Q: Which surface of the target does this nanobody cover?

A: A mostly helical face, with adjoining loops, of a Gcp-like domain-containing protein from Candidatus Levybacteria. All structures and binding outcomes here are computed, not measured.

Q: The target sequence is: MNRLYIDTRDNKKIVVRLNKDRKIFEAVSVASIQKAQATLPLIEKVLKKAKLEIGNIHEIDIEKGPGSFTGLRVGISIANALSFAGLVRVNGRKIGKIEEPRY

The starting nanobody, numbered sequentially like the target, is: EVQLVESGGGLVQPGGSLRLSCAASGRYFNFLVEGWFRQAPGKGRELVASIFDLLKKPYYPDSVEGRFTISRDNAKRMVYLQMNSLRAEDTAVYYCAAFAFDGEDDAEPYWGQGTQVTVSS

If we swap in D105N, in CDR3, does the binder hold the target any differently?

A: Yes, it is predicted to hold on better. The starting design has no reliable placement, whereas this variant settles with N105 against target T70 and V74. Removing a charge beside these uncharged residues may help. This becomes the parent, the best design so far and the base for further substitutions.

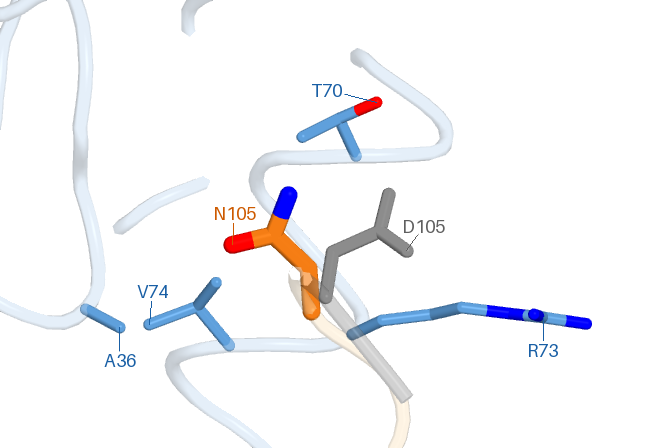
D105N with target A36, T70, R73 and V74, showing the old side chain in gray, the new in orange and the target in blue. Each close-up shows one of several predicted models, with close polar atoms joined by dashes; the description keeps to bonds found in a majority of the models.

Q: Weaker or stronger: the binder with F99V, in CDR3?

A: Weaker, by prediction. The parent's F99 rests on target N80, A81 and F84, and with valine no dependable pose emerges. Valine is probably too short to cover this patch.

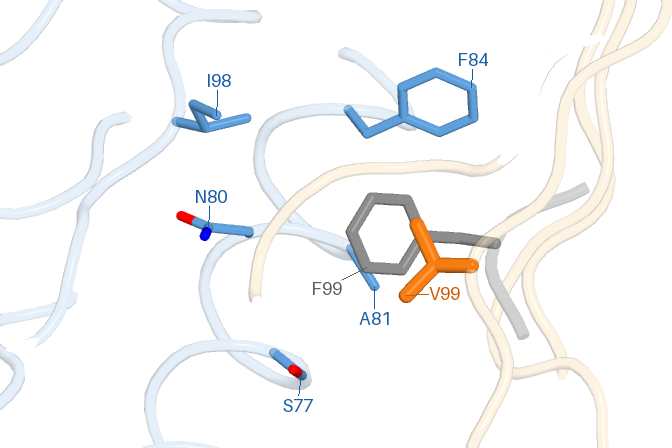
F99V with target S77, N80, A81, F84 and I98.

Q: True or false: with P109S, in CDR3, the binder no longer binds as well as the parent.

A: True, it is predicted to bind less well. Binder P109 lies against target F84, while the serine variant has no clear placement. A small polar side chain may be a poor partner for that ring.

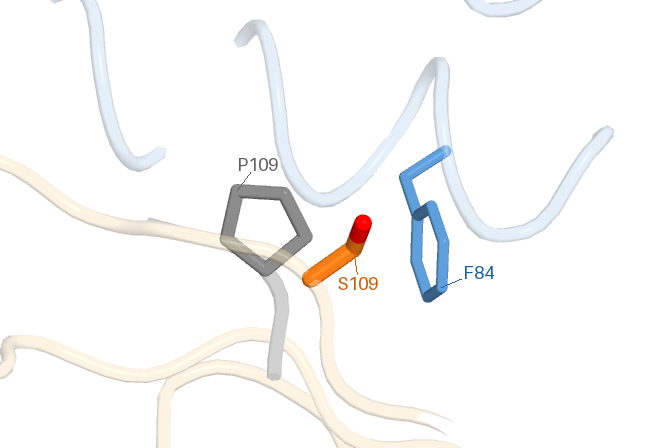
P109S with target F84.

Q: With L32H in CDR1 and N105W in CDR3, does the variant bind more tightly than the parent?

A: No, predicted binding is weaker. In the parent, L32 meets target I78 and A81, and N105 meets target T70 and V74. The variant's pose is uncertain, and neither substitution can be blamed alone.

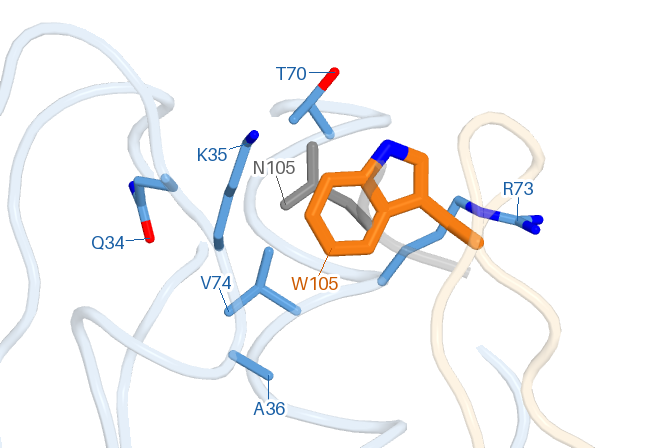
N105W with target Q34, K35, A36, T70, R73 and V74.

Q: Is it correct to say that F101Y, in CDR3, outperforms the parent?

A: No, it is predicted to underperform. Binder F101 touches target A36 and S77, and tyrosine leaves the pose unresolved. The added hydroxyl may be hard to accommodate there.

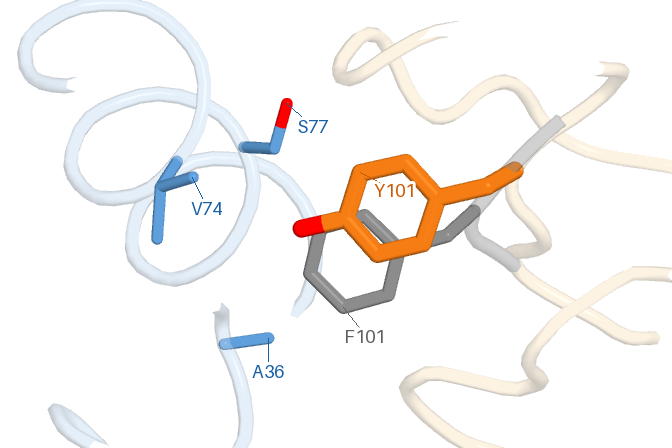
F101Y with target A36, V74 and S77.

Q: Does swapping in F99D change the binder's hold?

A: Yes, its predicted hold is far weaker, with no convincing pose. Aspartate puts a charge where the ring meets target N80, A81 and F84, which probably costs more than merely shortening the side chain to valine.

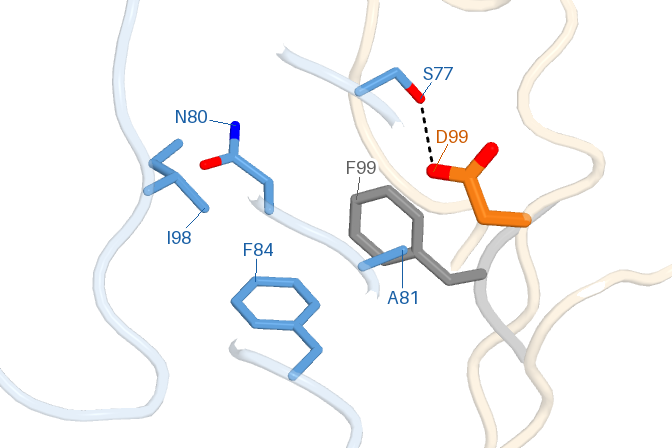
F99D with target S77, N80, A81, F84 and I98.

Q: Weaker or stronger: L54F with K57Y, both in CDR2?

A: Far stronger, by prediction. Binder L54 touches only target L40, while F54 also reaches P41 and E44. Binder K57 has no lasting partner, while Y57 lies against target E53, I54, G55 and L87. The rings plausibly bury more surface, though their contributions cannot be separated. Both carry forward in the new parent.

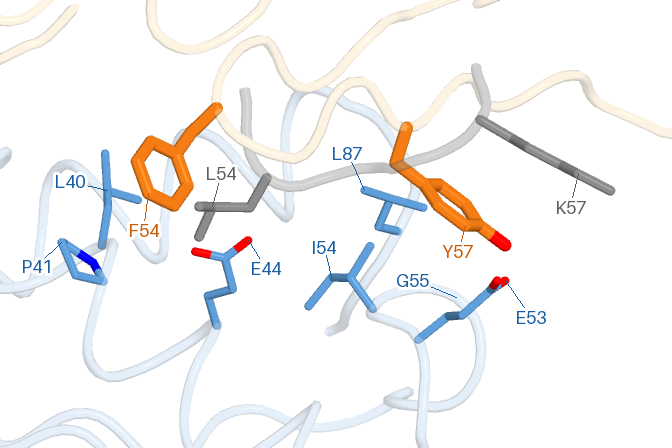
L54F and K57Y with target L40, P41, E44, E53, I54, G55 and L87, the old binder laid onto the new pose.

Q: True or false: G103P, in CDR3, binds less well than this parent.

A: False, predicted binding is about the same. Binder G103 only grazes target T70. In the variant, P103 and its neighbor D102 make backbone hydrogen bonds to target R73, but these bring no evident benefit, and the parent stays.

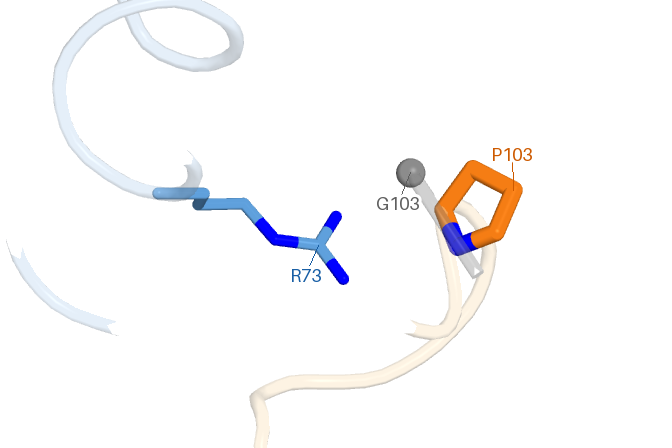
G103P with target R73.

Q: Does G103D bind more tightly than the parent?

A: No, predicted binding is essentially unchanged. Glycine's faint contact with target T70 goes, and aspartate finds no regular partner, so this position seems to contribute little.

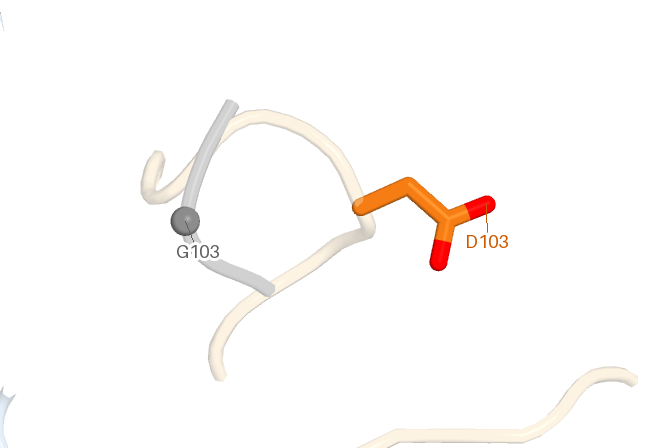
G103D, with the old binder laid onto the new pose.

Q: Is it fair to say that F52I, in CDR2, outperforms the parent?

A: No, the two are predicted to be on par. Binder F52 sits on target L40 and L82, and isoleucine on I54, L82, A85 and L87. Binder L32 picks up target L40, binder L55 gains target L47, and binder F54 trades target P41 for I43. This hydrophobic patch seems to accept either arrangement, and F52 stays.

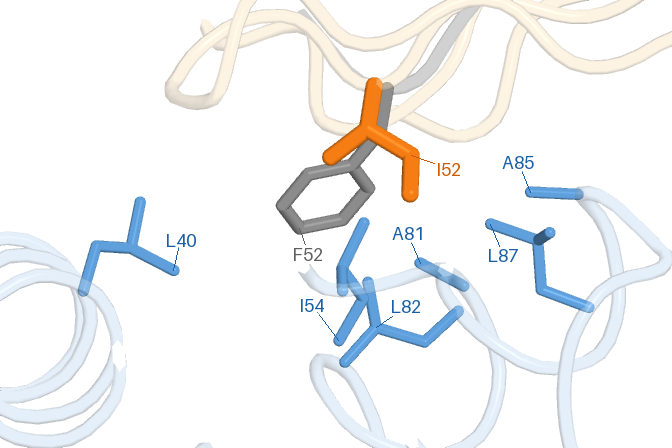
F52I with target L40, I54, A81, L82, A85 and L87.

Q: If we swap in F99L and F101P together, does the binder hold on any differently?

A: Not really; the predicted hold is as before, so neither is kept. Binder L99 retains target A81 and F84 but loses N80. Binder P101 gives up the ring's contacts with target A36, R73, V74 and S77, while binder L32 gains target S77 and binder F52 gains target A81. Leucine may supply enough nonpolar bulk at 99, and the ring at 101 looks dispensable in this combination.

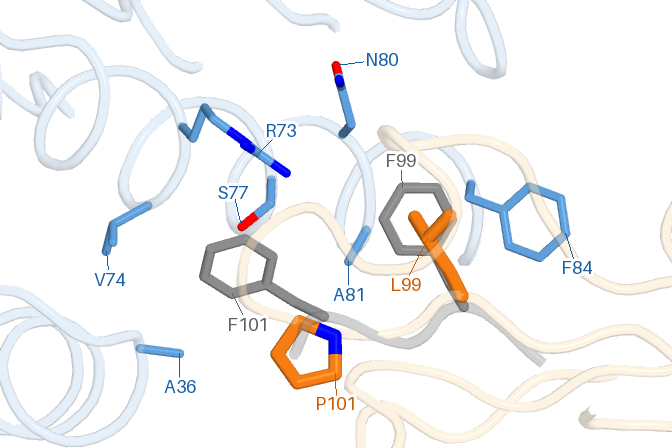
F99L and F101P with target A36, R73, V74, S77, N80, A81 and F84.

Q: Weaker or stronger: V33F, in CDR1?

A: Far weaker, by prediction. Binder V33 fits against target A81, F84 and A85, and phenylalanine loses A81. Binder S50 also loses its packing and hydrogen bond to target A85, and binder F52 shifts from target L40 toward A85 and L87. The ring probably crowds a tight spot and displaces its neighbors.

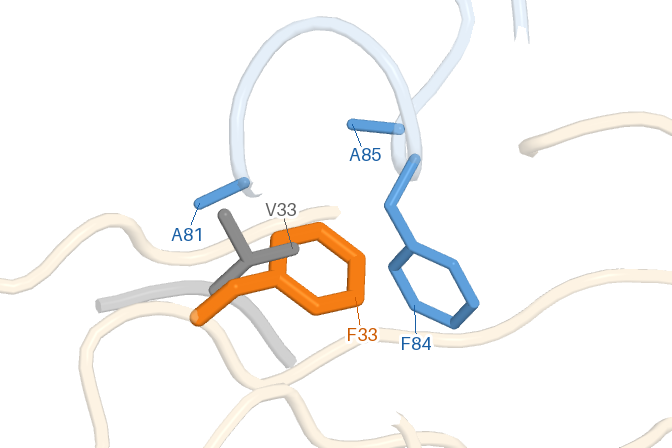
V33F with target A81, F84 and A85.

Q: True or false: with P109L, the binder no longer matches the parent.

A: False, it is predicted to bind about as well, and proline stays. Both side chains touch target F84. Binder V33 loses that ring, while binder L32 gains target L40 and I78, and binder F52 gains target I54. Taken with serine, this suggests that nonpolar contact matters more at 109 than proline's rigidity.

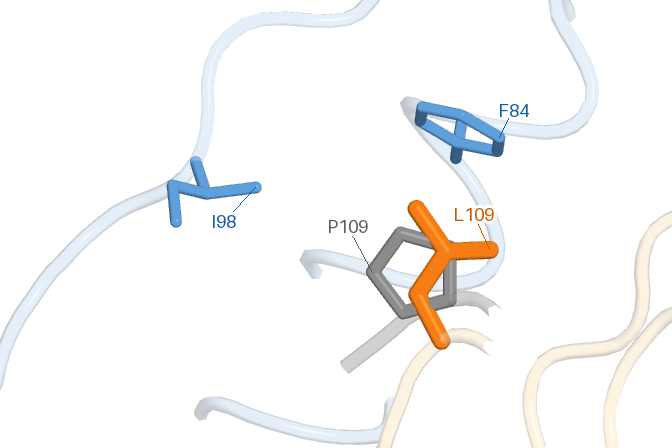
P109L with target F84 and I98.

Q: Does Y57R bind the target more tightly than the parent?

A: No, predicted binding is far weaker. Arginine forms a salt bridge with target E53 but gives up tyrosine's packing across E53, I54, G55 and L87. Other contacts shift too, with binder V33, F52 and F54 losing target A85, L40 and P41 respectively. One charge pair apparently cannot replace the ring's broad contact.

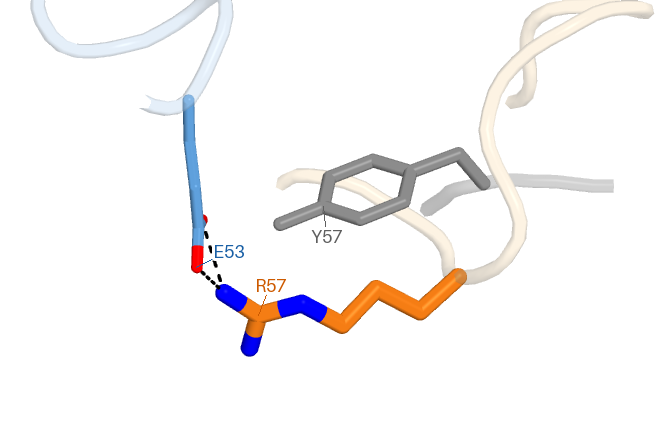
Y57R with target E53, the old binder laid onto the new pose.

Q: Is it correct to say that E104F, in CDR3, outperforms the parent?

A: No, predicted performance is on par. Binder E104 only brushes target F69 and R73, and phenylalanine makes no consistent contact, although binder F52 gains target A81. A ring with nothing to rest on seems to add little, and the parent stays.

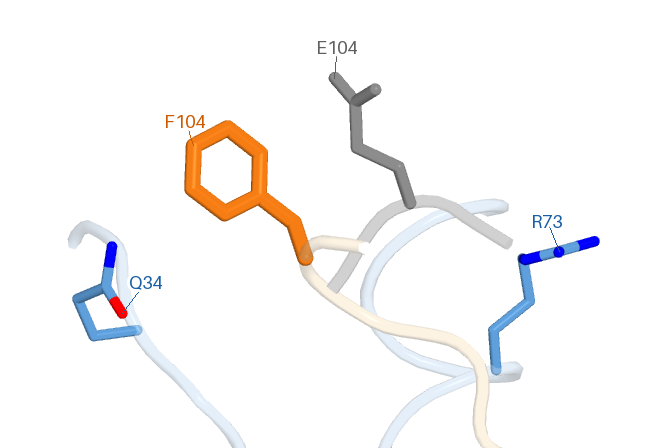
E104F with target Q34 and R73.

Q: If we swap in A107L, in CDR3, does the hold change?

A: Yes, the binder is predicted to hold on better, and leucine is kept. Binder A107 touches only target S77, while L107 reaches R73, I76, S77 and P101 and makes a backbone hydrogen bond to target N80. Binder L32 and F52 gain target I78 and I54 respectively, though binder V33 loses target F84. The longer side chain likely fills space that alanine leaves empty.

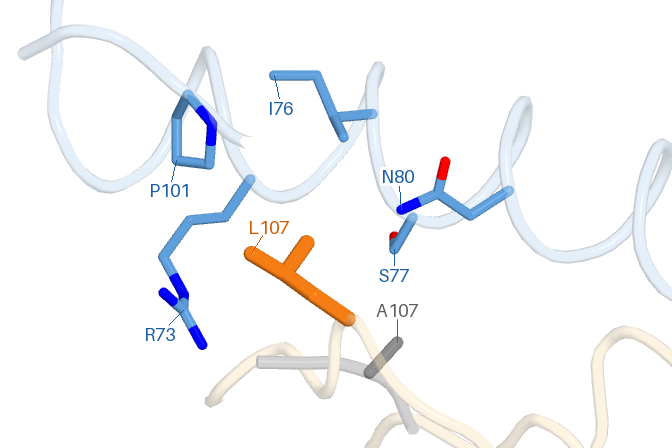
A107L with target R73, I76, S77, N80 and P101.

Q: Which design is best overall?

A: The one carrying D105N, L54F, K57Y and A107L. It has a confidently modelled interface and is predicted to bind far better than the start.

Its sequence is: EVQLVESGGGLVQPGGSLRLSCAASGRYFNFLVEGWFRQAPGKGRELVASIFDFLKYPYYPDSVEGRFTISRDNAKRMVYLQMNSLRAEDTAVYYCAAFAFDGENDLEPYWGQGTQVTVSS

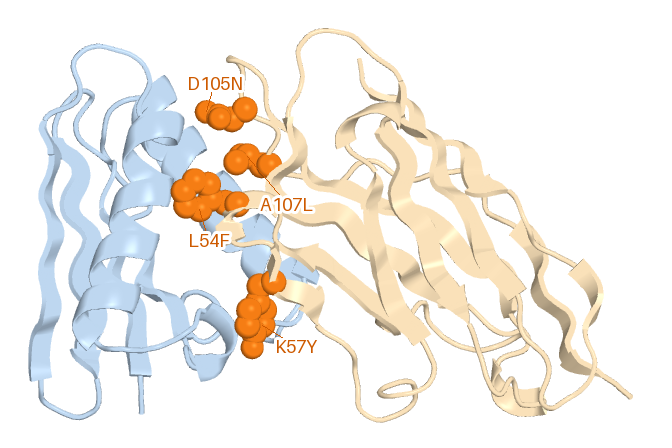
The final complex, with the target pale blue, the binder pale orange and the side chains that differ from the start as orange spheres.

Q: What does this target want from a binder?

A: The predictions favor nonpolar side chains sized to each site. In CDR2, they favor the aromatic pair F54 and Y57, over target L40 and P41 and target I54 and L87 respectively, with phenylalanine or isoleucine at binder 52. In CDR1, they favor compact V33 against target A81 and A85, preserving the hydrogen bond from binder S50 to the target backbone.

Target F84 is surrounded by binder A97, F99 and P109, along with framework F37 and W111. Here the predictions favor a sizeable hydrophobic residue at binder 99 and proline or leucine at 109. Elsewhere in CDR3, they prefer leucine to alanine at 107 and asparagine to aspartate at 105, while 103 and 104 appear tolerant.

They argue against a short or charged side chain at binder 99, serine at 109, tyrosine at 101, a bulky ring at 33, the pairing of H32 with W105, and trading the ring at 57 for a salt bridge.